# Fitting a minibinder to ribosomal protein uL22

The surface covered by this binder was a mostly helical face of large ribosomal subunit protein uL22 from Bacteria division TA06, where arginines and lysines bordered a hydrophobic patch. The binder was a 65-residue miniprotein that laid two helices across it. No experimental measurements were used, so all structures and binding effects here are computational predictions.

The target sequence: MEARAVSRFVRVSPRKARAVVDLIRGKDVSEALTVLKFLRRRAGKFVEKVVKSAASNAIDIAGKNKLDMDRLYIKEARVDEGARMKRFRPRAYGRASMIRHRTSHITVVVEEKKA

The starting binder: GEEEEEEEELEEDREELLEMMLELIEAYRRGGISAEELMSYMRILYKRYREDAEDAEAAAAAAHQ

In silico complex, binder last:
């Protein structure tokens, strides 16, 4: 059984998000969540939310008491490029400037372990 | 221009990778992850760090053209 979650237009660059998903790809969900808690970067927090959502979706599909989170692993984790977003940045002397930031679409697929 | 923007973004991404490496080292020192886990994570992050450095060099070269 497998389930997925997607978070679209996340305000983190694809390169930063890809570094995080590379750390967790193939790990048990519980192991992935452990390492994500140690990452204080925004990318880690965004990826953590998607992992939790995918795990929740799997449990919902299986039904109450049918699937334990410990039985899930991360089958797929990928980042696709989203649109760039404009954002004001405050500067000294009351001035502001506009910067562009990339966004990301984060996908996590979890699957029940066979053994 | 856009080339300079990409170069700055790539350097920012490399700095983030270094910060992530430091955070994982700290997790290991606190006993939150094993030495084996740390080595696996460092290998993954170092590979991306090298790839981003190569991309930054290419972007800098393109900005001269």
């Amino acid at each position: 059984m497998e389930a997925r979650a997607v978070s679209r237009f996340v305000r983190v660059s694809p390169r930063k998000a890809r570094a995080v998903v590379d750390l967790i790809r193939g790990k048990d969900v519980s192991e992935a969540l452990t390492v994500l808690k140690f990452l204080r970067r925004r990318a880690g927090k965004f990826v953590e939310k998607v992992v939790k959502s995918a795990a929740s979706n799997a449990i919902d599909i299986a039904g109450k008491n049918k699937l334990d989170m410990d039985r899930l692993y991360i089958k797929e984790a990928r980042v696709d490029e989203g649109a760039r977003m404009k954002r004001f940045r405050p500067r000294a002397y009351g001035r502001a400037s506009m910067i562009r930031h990339r966004t990301s679409h984060i996908t996590v697929v979890v699957e029940e372990k066979k053994a | 221009g856009e080339e300079e923007e990409e170069e700055e973004e790539l350097e920012e991404d490399r700095e983030e990778l270094l910060e992530m490496m430091l955070e994982l080292i700290e997790a290991y020192r606190r006993g939150g992850i094993s030495a084996e886990e740390l080595m696996s994570y460092m290998r993954i992050l170092y590979k991306r760090y090298r790839e981003d450095a190569e991309d930054a060099e290419a972007a800098a070269a393109a900005a001269h053209q």

Each candidate was built on the best design so far, which we will call the reference, and compared with it.

## 1. Binder positions 23 and 27

Lysine in place of Glu23, with arginine in place of Ala27, produced looser predicted binding than the reference. In the first helix, Glu23 had formed a salt bridge with target Arg41 and a hydrogen bond to the Arg40 backbone, while Ala27 rested on target Phe38. The candidate could not be placed reliably, perhaps because it brought positive charge to a basic site.

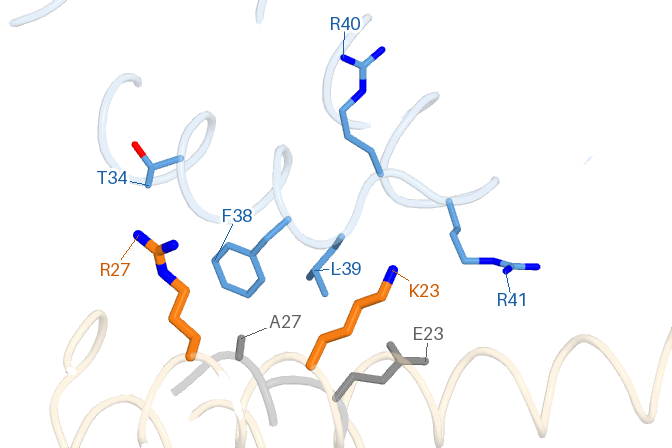
Lysine and arginine at binder positions 23 and 27 near target Phe38, Arg40 and Arg41, with old side chains gray, new ones orange and target residues blue. The close-ups each come from a single predicted structure, whose polar contacts are dashed; the text goes by what most predictions agree on, which may be fewer bonds.

## 2. Binder positions 9 and 48

Arginine in place of Glu9, with asparagine in place of Arg48, was predicted to be strongly detrimental. Glu9 in the first helix had paired with target Arg102, and Arg48 in the second with target Asp22. Neither new residue could supply those salt bridges, and no dependable binding geometry emerged.

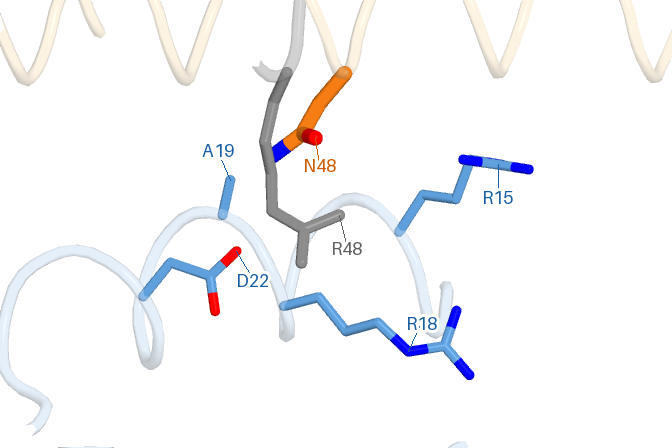
Asparagine in place of binder Arg48, near target Arg18, Ala19 and Asp22.

## 3. Binder positions 19 and 52

For asparagine in place of Glu19 and serine in place of Asp52, the computed verdict was inconsequential, so the reference stayed. Asn19 still leaned on target Arg41. Ser52, in the second helix, only grazed target Arg15, suggesting that the aspartate's salt bridge there was dispensable.

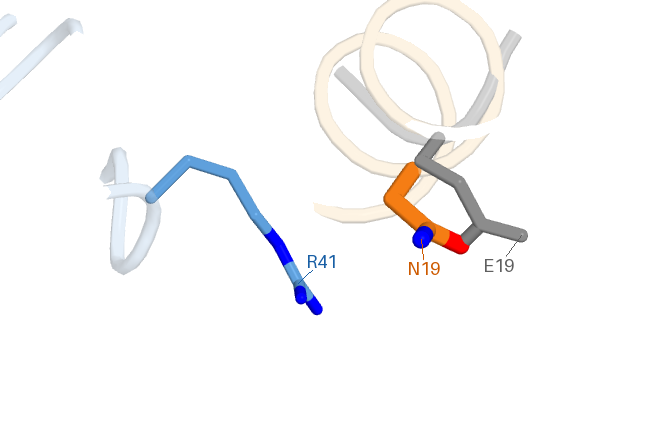
Asparagine in place of binder Glu19, beside target Arg41.

## 4. Binder position 24

The predicted affinity with tyrosine in place of Leu24 trailed that of the reference. This first-helix leucine had packed against target Leu39. The candidate's placement was uncertain; possibly the larger, polar-tipped ring did not fit.

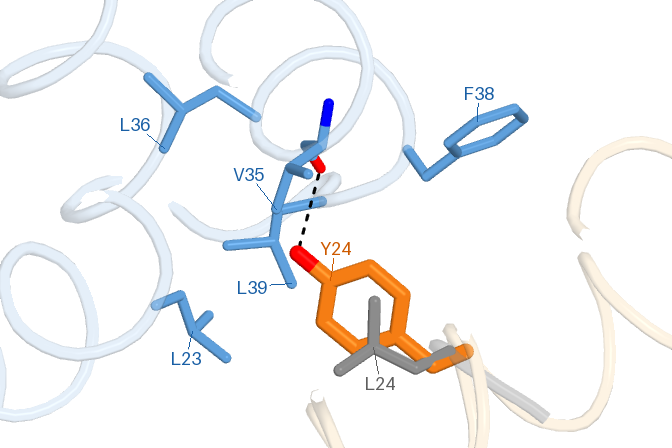
Tyrosine in place of binder Leu24, near target Leu23, Val35 and Leu39.

## 5. Binder positions 5 and 48

With aspartate in place of Glu5 and lysine in place of Arg48, predicted binding held steady, and neither mutation was kept. Asp5 turned a glancing contact with target Arg100 into a salt bridge. Lys48 preserved the bridge to target Asp22 but lost contact with Arg18.

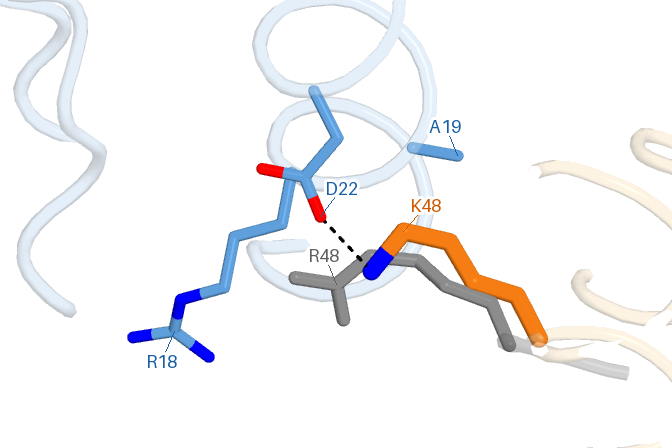
Lysine in place of binder Arg48, near target Arg18, Ala19 and Asp22.

## 6. Binder position 13

Glutamate in place of Asp13 produced tighter predicted binding and became the new reference. This first-helix aspartate had hydrogen-bonded to target Ser13 and touched Arg15 and Lys16. Glutamate gave up the Ser13 and Lys16 contacts but formed a salt bridge with Arg15, probably thanks to its longer reach. Binder Glu6 also paired with that arginine, while binder Asp55 let go.

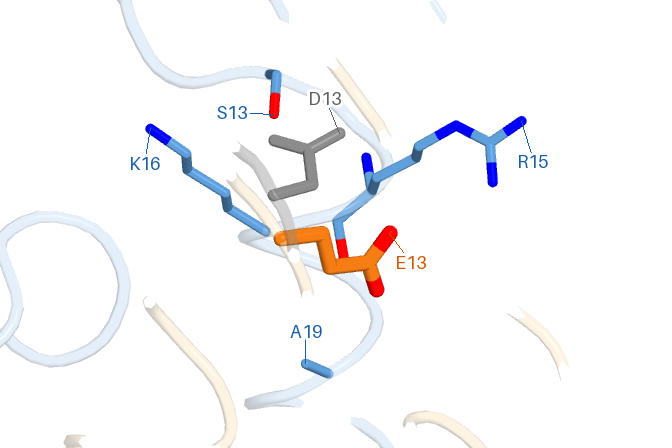
Glutamate in place of binder Asp13, near target Ser13, Arg15 and Lys16.

## 7. Binder positions 23 and 41

Aspartate in place of Glu23, with leucine in place of Tyr41, was predicted to be neutral and was not adopted. The shorter acid kept its bonds to target Arg41 and the Arg40 backbone. In the second helix, Leu41 covered target Leu23 and Val35 as tyrosine had, but lost contact with Lys27.

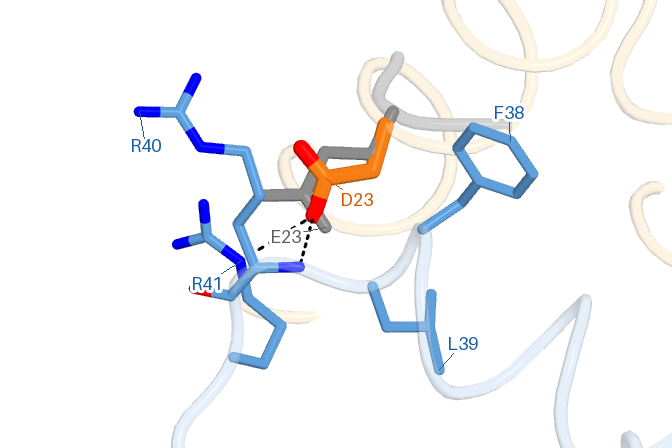
Aspartate in place of binder Glu23, near target Leu39, Arg40 and Arg41.

## 8. Binder positions 23 and 45

For arginine in place of Glu23 and alanine in place of Leu45, the computed verdict was severely detrimental. The modelled complex was unreliable. Arginine would face target Arg41 with like charge, and alanine would shrink the second helix's contact with target Leu23; either could have been responsible.

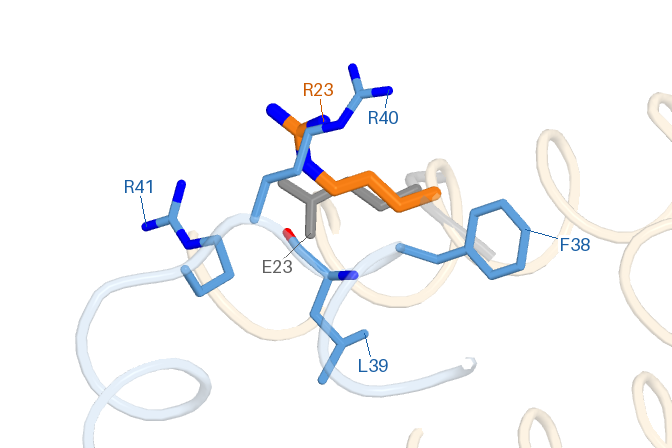
Arginine in place of binder Glu23, near target Arg40 and Arg41.

## 9. Binder position 24

The predicted affinity with tyrosine in place of Leu24, now on the Glu13 background, fell far behind the reference. Again no trustworthy arrangement emerged, strengthening the inference that the space beside target Leu39 suited leucine better.

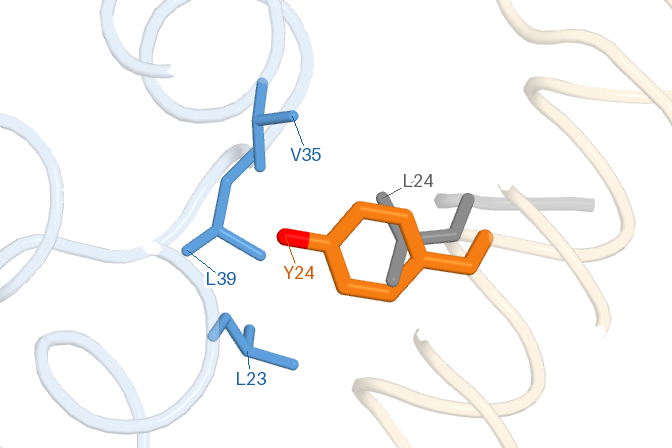
Tyrosine in place of binder Leu24, near target Leu23, Val35 and Leu39.

## 10. Binder positions 41 and 45

With methionine in place of Tyr41 and tyrosine in place of Leu45, predicted binding deteriorated sharply. Both original residues had packed on target Leu23. A ring at position 45 may have crowded that patch, but the structure was too uncertain to tell.

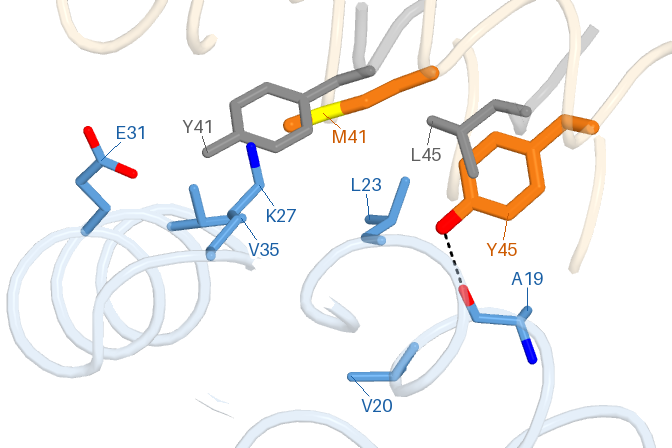
Methionine and tyrosine at binder positions 41 and 45, near target Leu23, Lys27 and Val35.

## 11. Binder position 10

Tryptophan in place of Leu10 produced looser predicted binding. This first-helix leucine had lain against target Arg15, whereas tryptophan found no lasting contact. A new salt bridge between binder Glu6 and target Arg102 apparently did not compensate.

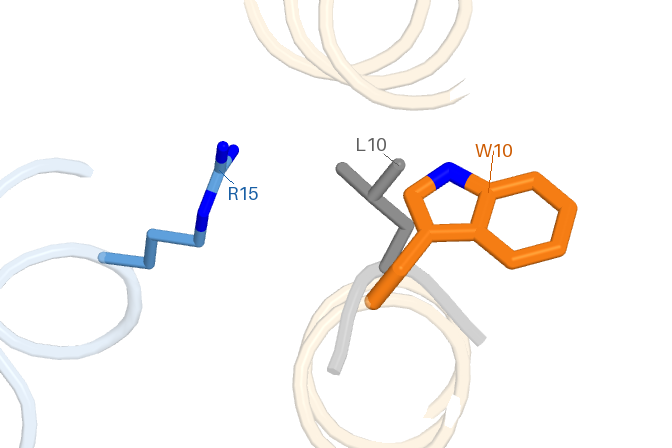
Tryptophan in place of binder Leu10, near target Arg15.

## 12. Binder positions 19 and 48

Glutamine in place of Glu19, with glutamate in place of Arg48, was predicted to be highly detrimental. The candidate found no convincing placement. Since position 19, beside target Arg41, had tolerated an amide earlier, the likelier cause was an acid facing target Asp22.

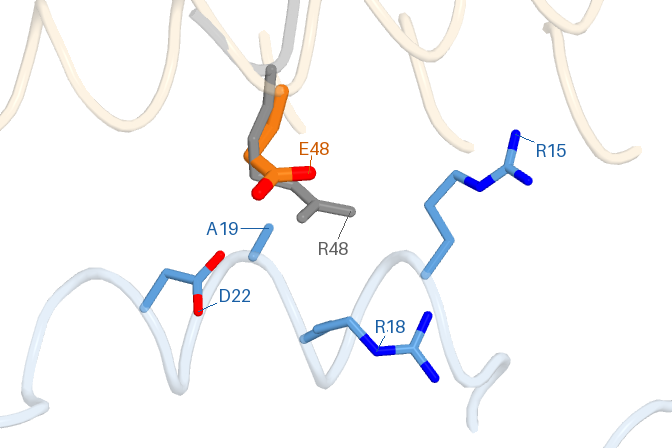
Glutamate in place of binder Arg48, near target Arg15, Arg18 and Asp22.

## 13. Binder positions 16 and 23

For lysine in place of Glu16 and tyrosine in place of Glu23, the computed verdict was strongly detrimental. Both first-helix glutamates had formed salt bridges with target Arg41. Removing them while adding a positive charge plausibly explained why the binder could no longer be positioned with confidence.

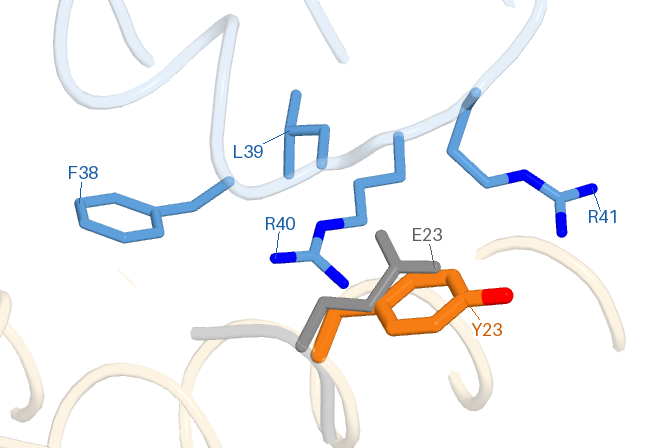
Tyrosine in place of binder Glu23, near target Arg40 and Arg41.

## 14. Binder position 37

The predicted affinity with leucine in place of Glu37 trailed that of the reference. This second-helix glutamate had sat near the like-charged target Glu31, and leucine packed on both Glu31 and Lys27. Those local changes did not explain the decline, though binder Glu16 also lost its bridge to target Arg41.

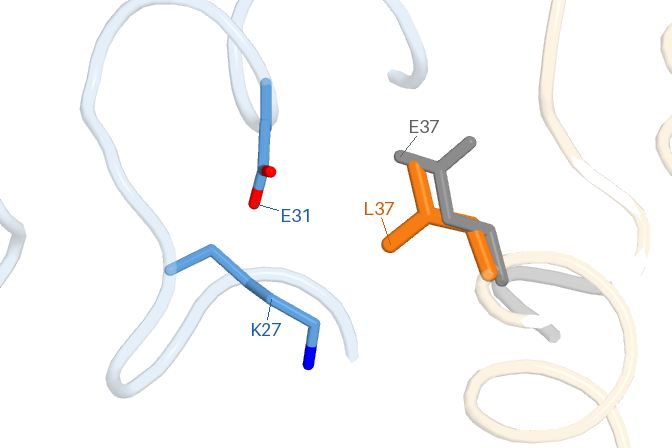
Leucine in place of binder Glu37, near target Lys27 and Glu31.

## 15. Binder positions 48 and 52

With tyrosine in place of Arg48 and alanine in place of Asp52, predicted binding improved greatly, and both entered the reference. Tyr48 packed along target Arg15, Arg18, Ala19 and Asp22, exchanging the Asp22 salt bridge for a hydrogen bond. Ala52 traded its predecessor's bridge to target Arg15 for simple packing, and binder Glu13 engaged target Ser13 and Lys16.

An aromatic ring can lie against arginine side chains without repelling them, which may have helped, although neither mutation was tested alone.

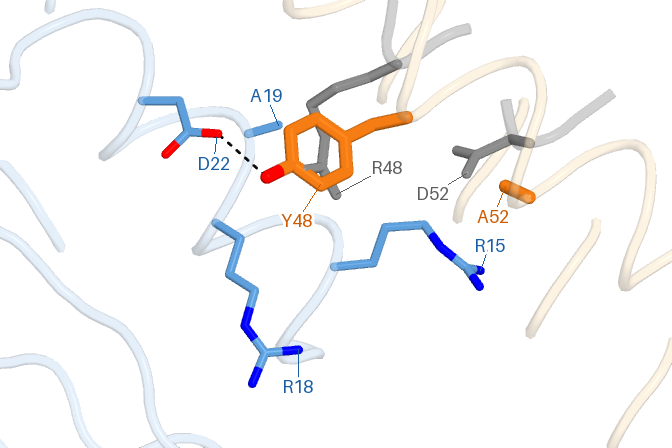
Tyrosine and alanine at binder positions 48 and 52, near target Arg15, Arg18, Ala19 and Asp22.

## 16. Binder position 9

Serine in place of Glu9 produced looser predicted binding. The salt bridge to target Arg102 disappeared, and serine, presumably too short, offered no stable substitute. Binder Glu2 also lost its bridge to target Arg100.

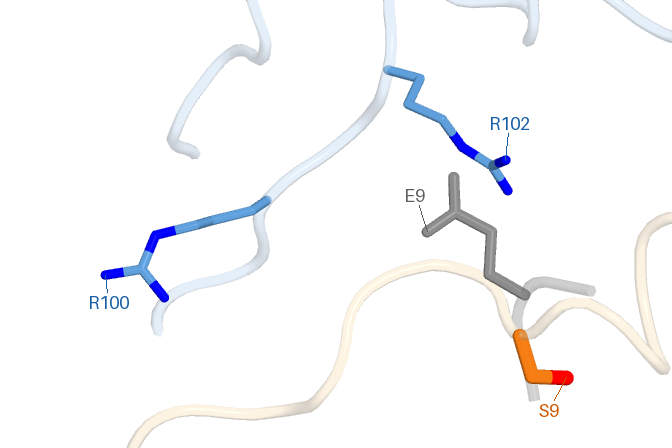
Serine in place of binder Glu9, near target Arg100 and Arg102.

## 17. Binder positions 6 and 13

Glutamine in place of Glu6, with valine in place of Glu13, was predicted to be detrimental. Gln6 lost the salt bridge to target Arg102. Val13 touched target Arg15 and Lys16, but could neither pair with Arg15 nor hydrogen-bond to Ser13. The packing apparently did not repay these polar losses.

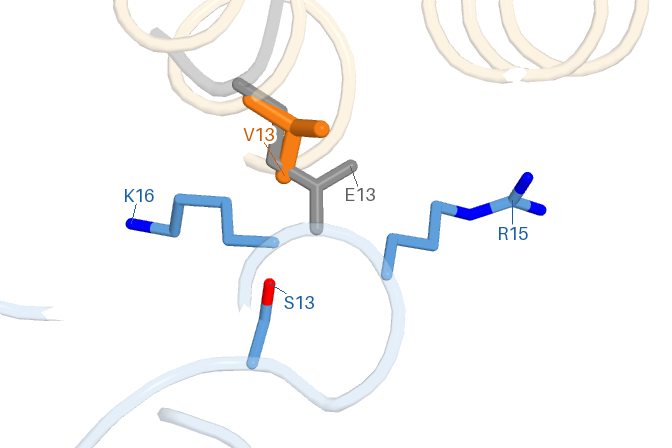
Valine in place of binder Glu13, near target Ser13, Arg15 and Lys16.

## 18. Binder positions 2 and 45

For arginine in place of Glu2 and glutamine in place of Leu45, the computed verdict was severely detrimental. Glu2 had paired with target Arg100, and Leu45 had covered target Ala19 and Leu23. No reliable complex emerged, and either charge repulsion or a polar group on that hydrophobic patch could have contributed.

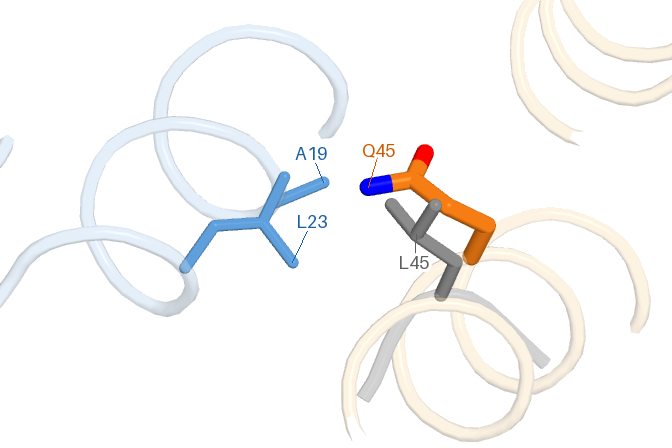
Glutamine in place of binder Leu45, laid onto the earlier design's pose near target Ala19 and Leu23.

## 19. Binder positions 9 and 19

The predicted affinity with phenylalanine in place of Glu9 and leucine in place of Glu19 exceeded that of the reference, and both were kept. Phe9 replaced the salt bridge to target Arg102 with packing on Arg102 and Ser13, while Leu19 maintained contact with target Arg41. Alongside the serine result, this suggested that position 9 needed contact more than charge, though the two mutations were not separated.

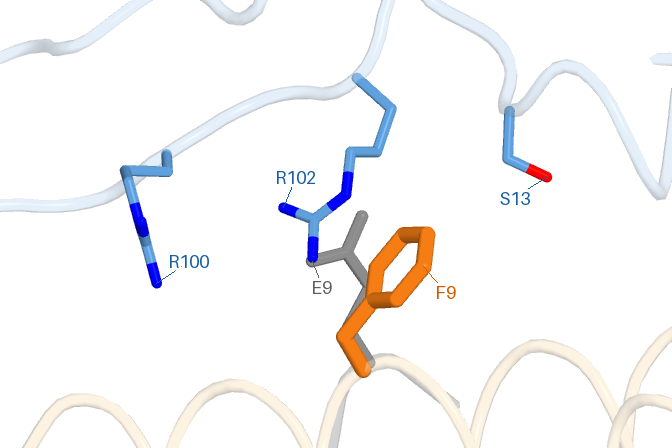
Phenylalanine in place of binder Glu9, near target Ser13, Arg100 and Arg102.

## What this target wants from a binder

The best design carried Phe9, Glu13, Leu19, Tyr48 and Ala52. It had a confidently modelled interface and was predicted to bind far better than the start.

Its sequence: GEEEEEEEFLEEEREELLLMMLELIEAYRRGGISAEELMSYMRILYKYYREAAEDAEAAAAAAHQ

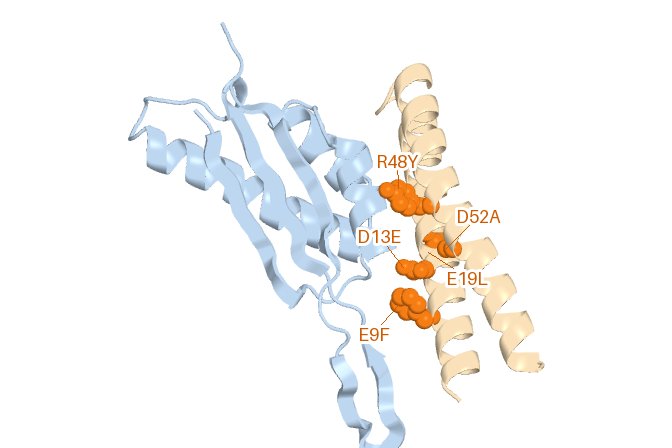
The final complex, with the target pale blue, the binder pale orange and side chains that differ from the start as orange spheres.

The predictions favored well-placed acids on the binder's first helix: glutamate at 13 for target Arg15, and at 16 and 23 for target Arg41, with aspartate also tolerated at 23. They favored retaining binder Leu24 against target Leu39, and Leu45 and a hydrophobic residue at 41 against target Leu23.

Not every target arginine needed an opposite charge. The preferred combinations included phenylalanine at binder position 9 against target Arg102, and tyrosine at 48 with alanine at 52 against target Arg15, the tyrosine also hydrogen-bonding to target Asp22.

The predictions argued against tyrosine at binder position 24, tryptophan at 10, serine at 9 and leucine at 37. From paired mutations, and so less certainly, they also disfavored new positive charges facing the basic rim, an acid at 48, and replacing Leu45.